Mutating a minibinder against a hemerythrin-like protein

The binder covers a patch on a hemerythrin-like metal-binding protein from Rhodopseudomonas, formed by a loop near the N terminus, the face of a central helix, and the end of a later helix with the tail that follows it. All structures and effects described here are computational predictions, and real binding may differ.

The target sequence is: MTIVWKASYEIDNGIVDADHKAIIAGINEIRGLLDQEITSAKLIETIRELRALALAHFGREEQLQELLFFANQETHHLEHVQLIAELDQVIDGLSTIADTLPSAARFRLKGFFHRWILGHILTSDLEMQPYLSGAKSPTEGSEV

The starting design, a 93-residue minibinder, is: MKKKKKKKEAEKRFRKALRIARRIIENGELSANDWRIIFRALLRGAPEAGDPEAAKSFRRLRREAEKSPASSEEFARYKRKFFRVESRYLRRQ

Predicted starting complex, target first:
């Protein structure tokens, strides 16, 4: 099913939301390709484009989190590392397939990409909203 | 906490905030809301005790960003004023 942007996903109406919309568009493209016969090579190419988009987004998001003194910076960084590693694992697995993907593999990958986006980008990142709106003051770093 | 320790922490936060904001400004196309977020964050990272002149400048820029319609001319002006304030601050360090 196509992921449609919702007002409940809004975080900053700026850099983060623009990146999230671009990533959603990339996920929808991949899931659309998985609805039909597709070569592993074409799918890998499209997943690499998503990977590049996600990596750039995570860099910008981490810069913003650092600027805001976001309390969960380290946890989010580890989640970003894991999300990229998951894409790399999919690419590696697809590289062993010489031609078109079996329908069972396409079905499992659709589920993967659905879960990949929802668990962090559309859910965990909402923790930044109070910092971006100014409703929550950053916790000062302690030298103690 | 002693007054002197609070001032030192404010200066540390401001220096860090300036460095990060510079990277964000150089690396992306910023919307009106991005500029509002950046100026708000700079004020929180650098209260008056750290650098009152920089705080005054960013307070004015935040008010402008919150009230002005978005335009490329306004964004170019915000970028120029950010770098001017940053350069003046770093020369004093």
């Amino acid at each position: 099913m196509t992921i449609v942007w919702k007002a409940s996903y809004e975080i900053d109406n700026g850099i983060v939301d623009a990146d999230h919309k671009a990533i959603i568009a990339g996920i929808n493209e991949i899931r659309g390709l998985l609805d039909q016969e597709i070569t592993s090579a074409k799918l890998i190419e499209t997943i690499r484009e998503l990977r590049a988009l996600a990596l750039a987004h995570f860099g910008r998001e981490e810069q913003l989190q650092e600027l805001l003194f976001f309390a969960n910076q380290e946890t989010h960084h580890l989640e970003h590392v894991q999300l990229i590693a998951e894409l790399d694992q999919v690419i590696d697995g697809l590289s062993t397939i010489a031609d078109t993907l079996p329908s069972a593999a396409r079905f499992r990958l659709k589920g993967f990409f659905h879960r990949w986006i929802l668990g962090h980008i559309l859910t965990s990142d909402l923790e930044m909203q109070p910092y971006l709106s100014g409703a929550k003051s950053p916790t000062e770093g302690s030298e103690v | 906490m002693k007054k002197k320790k609070k001032k030192k922490e404010a200066e540390k936060r401001f220096r860090k905030a300036l460095r990060i904001a510079r990277r964000i400004i150089e690396n992306g196309e910023l919307s009106a809301n991005d500029w509002r977020i950046i100026f708000r964050a700079l004020l929180r990272g650098a209260p008056e005790a750290g650098d009152p002149e920089a705080a005054k400048s960013f307070r004015r820029l935040r008010r402008e960003a919150e009230k002005s319609p978005a335009s490329s001319e306004e964004f170019a002006r915000y970028k120029r004023k950010f770098f001017r304030v940053e350069s003046r601050y770093l020369r004093r360090q």

In the starting model, the binder's first helix lies against target residues Q63, L64, E66, L67 and F69. The following loop and the start of the second helix meet the target's D12, G14 and I15, and the rest of that helix reaches L67, Y131, L132 and P138. Each variant is made from, and compared with, the best design so far, called the working design. Mutations always refer to the binder.

The first variant, I20Y/I24Q, ranks worse. In the first helix, I20 rests on the target's E66 and L67, and I24 on Q63, L64 and L67. The variant has no reliably predicted binding position, so its contacts cannot be read. A bulky ring and a polar amide probably suit this leucine-rich surface less well than compact aliphatic side chains.

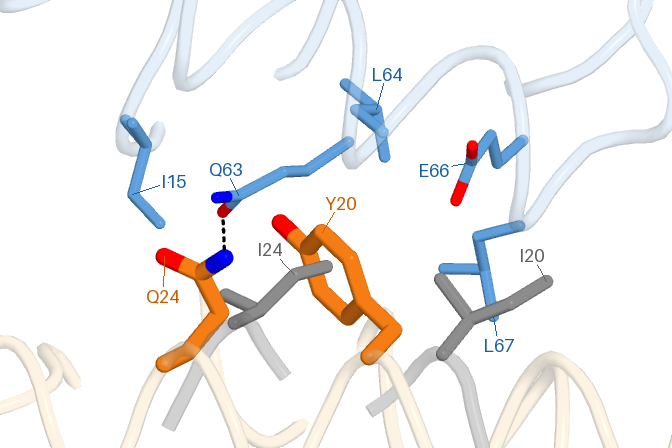
I20Y/I24Q near target residues Q63, L64, E66 and L67, with old side chains in gray, new ones in orange and target residues in blue. Each close-up shows one of several predicted models, with close polar atoms joined by dashes; a bond that most other predictions lack is treated as absent in the text.

For L30Y/R40K, the predicted effect is negative. Loop residue L30 packs against the target's I15, whereas tyrosine finds no stable contact. In the second helix, lysine keeps the hydrogen bond that R40 makes to the target's L132 backbone. The lost hydrophobic contact is the likelier cause, although the mutations are not tested separately.

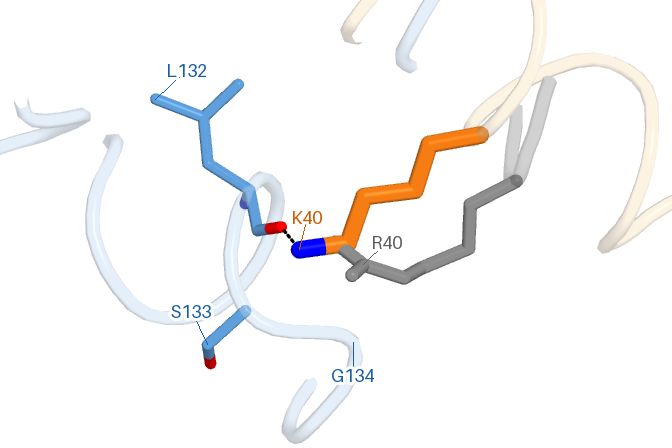
R40K beside target residues L132, S133 and G134.

A17V/R44M ranks about the same and is not kept. In the first helix, A17 only grazes the target's L67, while valine packs against F69. In the second, methionine gives up R44's contact with target P138 and its hydrogen bond to the Y131 backbone. The binder's R40 takes over that bond and also meets G134, so gains may offset losses.

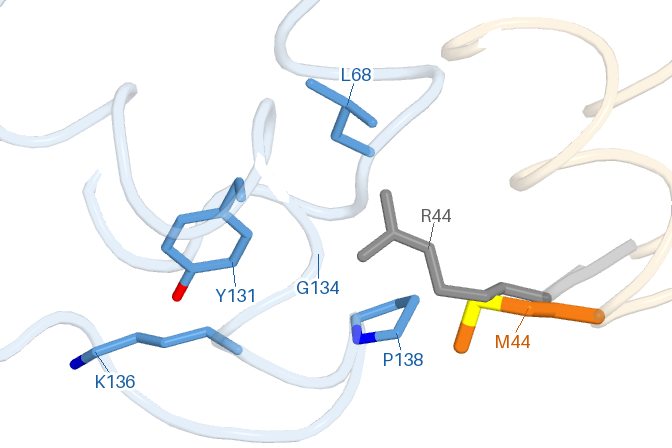
R44M with target residues Y131, G134 and P138.

S31N is expected to be a stronger binder, and becomes the working design. The loop serine hardly reaches the target's N13 and G14, but the longer asparagine hydrogen-bonds to the N13 backbone. The binder's N33 also moves its hydrogen bond from the backbone of D12 to that of N13. An amide seems well suited to the exposed peptide groups of this target loop.

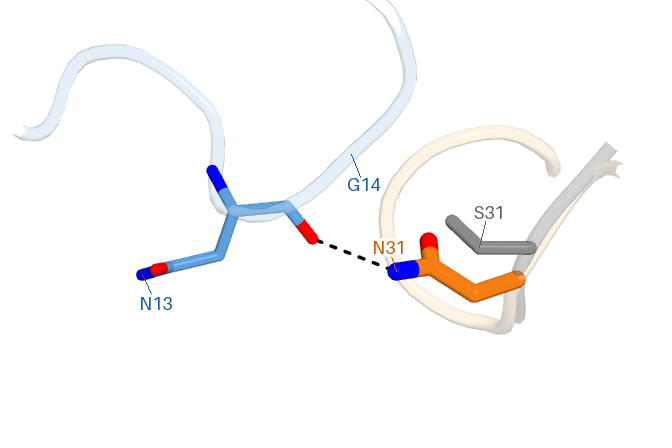
S31N next to target residues N13 and G14.

R84S leaves the ranking essentially unchanged and is set aside. The position lies in the fourth helix, where neither side chain makes lasting contact with the target.

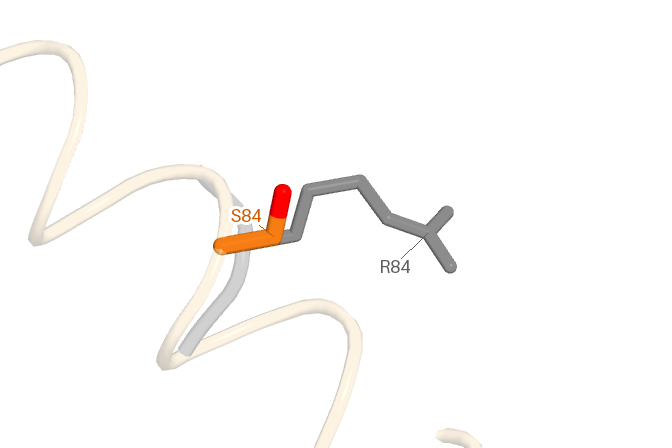
R84S, with no target residue close enough to be drawn.

The predicted effect of R23S/A41I is neutral, and it is not adopted. In the first helix, R23's packing against target Q63 gives way to a hydrogen bond from serine. In the second, isoleucine extends A41's contact with L67 to L68 and P138, while the binder's R40 gains a bond to the Y131 backbone. There is apparently room for a larger side chain at 41, but the pair brings no net benefit.

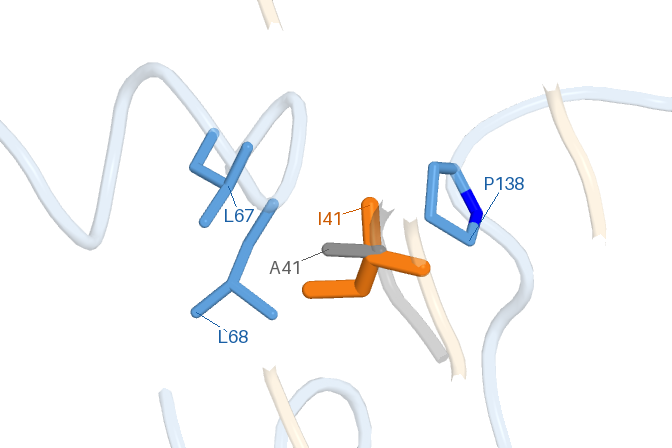
A41I against target residues L67, L68 and P138.

I25V also ranks level with the working design, which stays as it is. Although it follows I24 in the first helix, this position has no persistent target contact with either side chain.

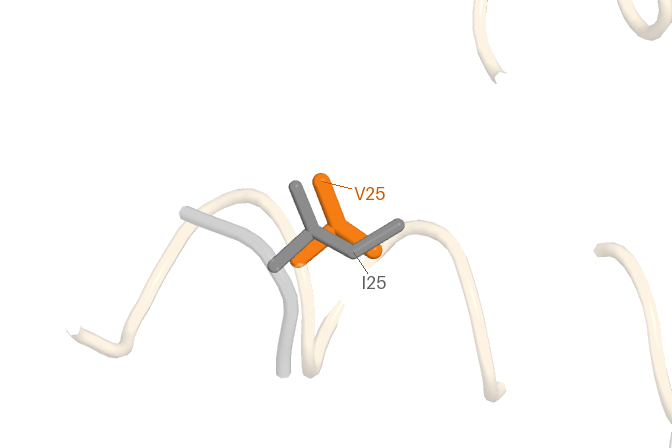
I25V, with no target residue near enough to appear.

R23F/D34I ranks far worse, and the model cannot place it on the target with confidence. R23 had rested on target Q63. D34, early in the second helix, had packed against G14 and I15 and hydrogen-bonded to the I15 backbone, despite lying near the like charge of D12. Isoleucine's side chain cannot form such a bond, which may explain the result, though the phenylalanine could also contribute.

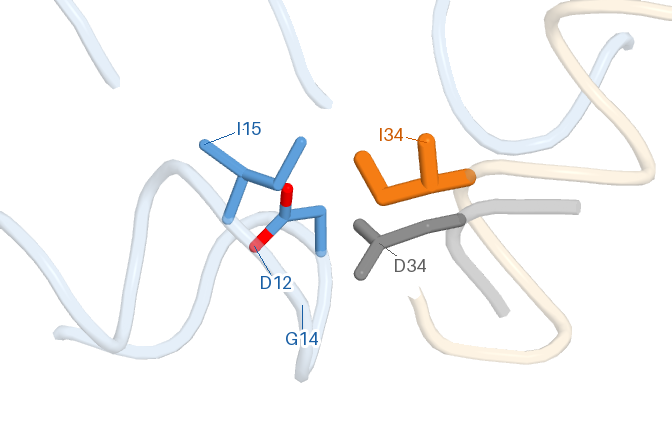
D34I, laid onto the earlier design's pose, with target residues D12, G14 and I15.

With G28Q/R36A the predicted effect is positive, and both mutations enter the working design. The loop glycine has no stable target contact, whereas glutamine packs against the target's I15. Position 36, in the second helix, stays clear of the target in both forms, and the binder's R40 gains a contact with S133. Fuller coverage of I15 is a plausible explanation, but an indirect effect of R36A cannot be excluded.

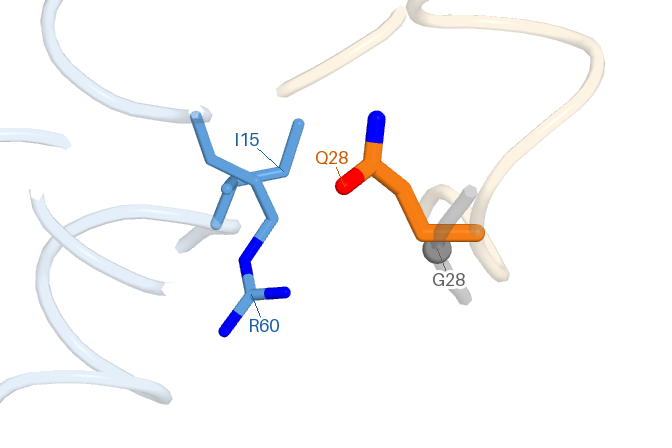
G28Q with target residues I15 and R60.

N33V/D34E is expected to be a much weaker binder. Valine touches the target's G14 but loses N33's packing and hydrogen bond with N13. Glutamate retains the contacts with G14 and I15, including the backbone bond, and no longer sits close to D12's charge. These changes do not readily explain so large a drop; the longer glutamate, or a β-branched valine in the helix, may strain the local geometry.

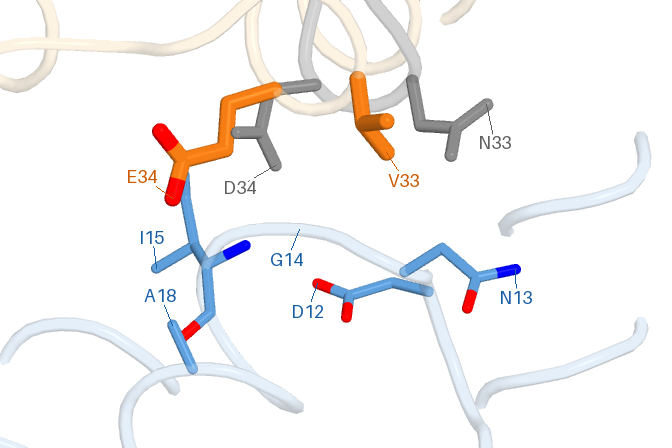
N33V/D34E beside target residues D12, N13, G14 and I15.

K16N/N31Q ranks worse. In the first helix, K16 packs against the target's E66 and forms a salt bridge with it, where asparagine offers only a hydrogen bond. Glutamine at 31 loses the bond to the N13 backbone, and the binder's N33 reverts to bonding with D12. Both the lost charge pair and an amide too long for the loop could be responsible.

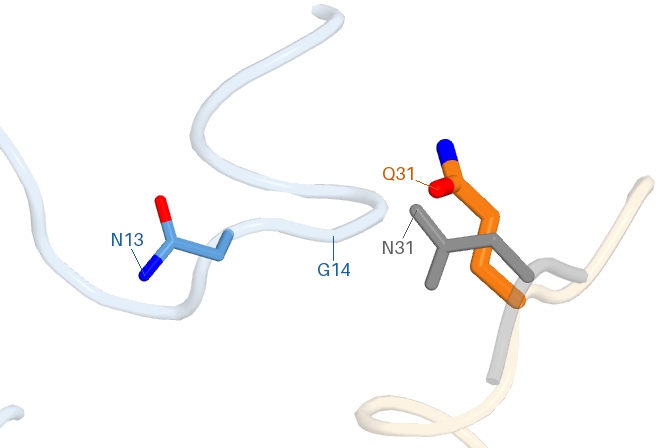
N31Q near target residues N13 and G14.

The predicted effect of K16R/A41W is strongly negative. Arginine preserves the salt bridge to target E66 and reaches F69. Tryptophan trades A41's contact with L67 for L68, Y131, S137 and P138, and hydrogen-bonds to the Y131 backbone. The added contacts do not account for the outcome. Since isoleucine was tolerated at 41, the indole may simply be too bulky, though K16R is not ruled out.

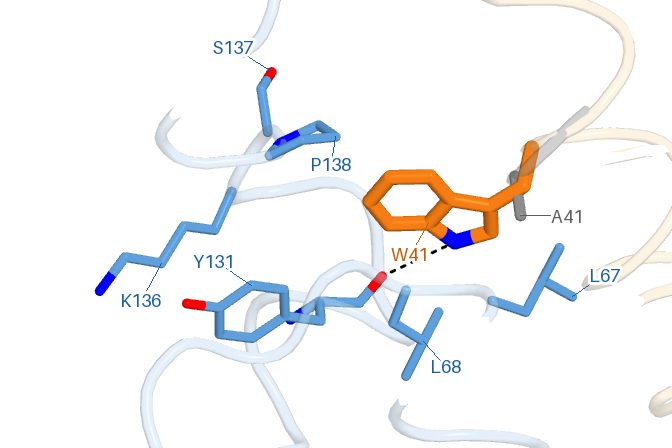
A41W among target residues L67, L68, Y131, S137 and P138.

N33L/I37N makes little difference to the ranking and is not carried forward. Leucine loses N33's hydrogen bond and only brushes the target's D12 and N13, while asparagine rests on L132 as I37 did. The binder's R40 lets go of L132 and S133, and its R62 forms a salt bridge with target E143. Unless that bridge compensates, the bonds from N33 and R40 appear dispensable.

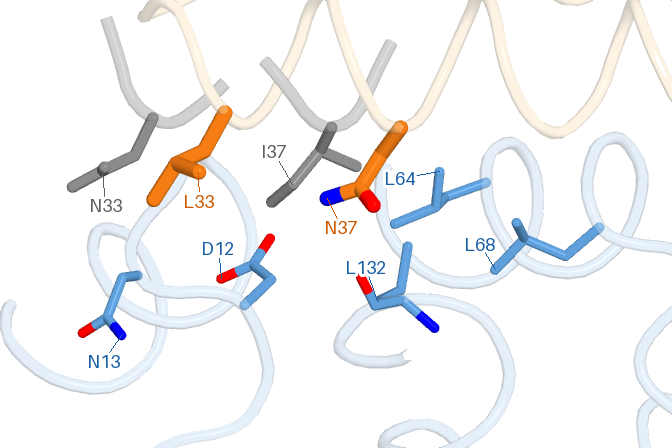
N33L/I37N with target residues D12, N13 and L132.

I20V/N27T ranks better and becomes the working design. I20, which by this stage lies on target Q63 and E66, gives way to a valine on E66 and L67. N27, late in the first helix, has no stable contact, and threonine only skims Q63. Elsewhere, the binder's I24 gains packing on L67, Q28 hydrogen-bonds to Q63, and R44 bonds to the Y131 backbone. Together, the two mutations may let the helix settle more closely onto the target.

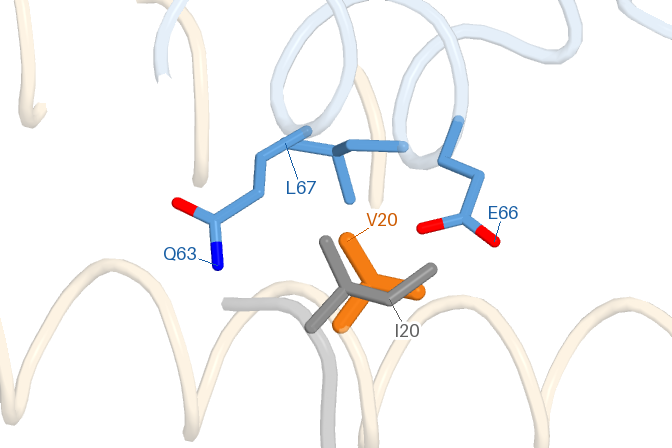
I20V against target residues Q63, E66 and L67.

V85P is expected to bind far more weakly. Neither residue at this fourth-helix position holds a contact with the target, yet the binder's R44 shifts from Y131 to G134, and R40 loses S133. Proline lacks the backbone hydrogen a helix needs, so it probably disturbs the fold that supports the interface.

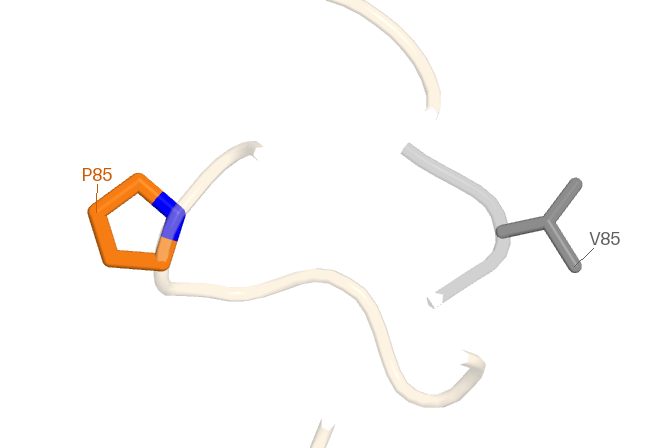
V85P, with the old binder laid onto the new pose and no target residue close enough to be drawn.

N33H/D34R ranks much worse. Histidine loses the bond to target N13 and scarcely reaches D12. Arginine forms a salt bridge with D12 and packs on I15 and L64, but gives up the I15 backbone bond. The binder's Q28 and L30 both leave I15, and N31 moves onto it, losing its bond to N13. Correcting the charge mismatch seems a poor trade for this disruption.

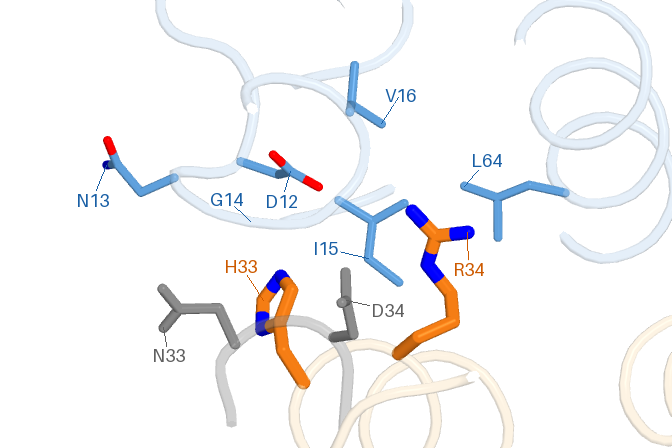
N33H/D34R with target residues D12, N13, I15 and L64.

The best design overall carries I20V/N27T/G28Q/S31N/R36A. It ranks far better than the start, and its interface is predicted with confidence.

Its sequence is: MKKKKKKKEAEKRFRKALRVARRIIETQELNANDWAIIFRALLRGAPEAGDPEAAKSFRRLRREAEKSPASSEEFARYKRKFFRVESRYLRRQ

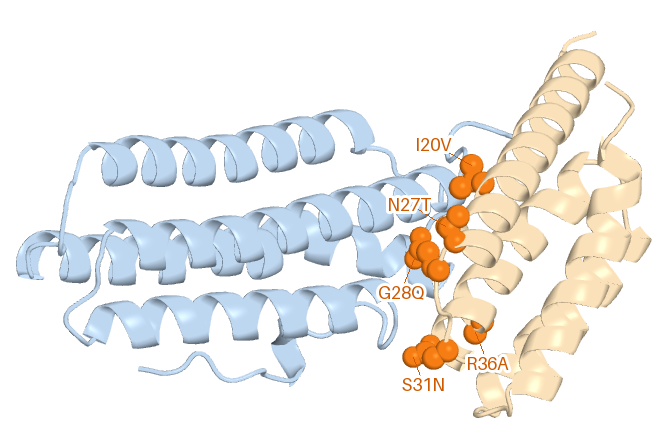
The final complex, with the target in pale blue, the binder in pale orange and the side chains that differ from the start as orange spheres.

Against the target's central helix, the predictions favor compact aliphatic side chains at binder positions 20 and 24, covering L67, and a positive residue at 16 near E66. At the target's N-terminal loop, they favor L30 and Q28 around I15, and short polar side chains that bond to the backbone: N31 to N13, and D34 to I15. Every variant replacing D34 ranks far worse, although each carries a second mutation. The contacts of binder residues 33, 37 and 44 appear more forgiving, and position 41 accepts alanine or isoleucine. The predictions argue against proline in the supporting fourth helix and, less certainly because they come from paired mutations, against aromatic rings at 20, 30 and 41.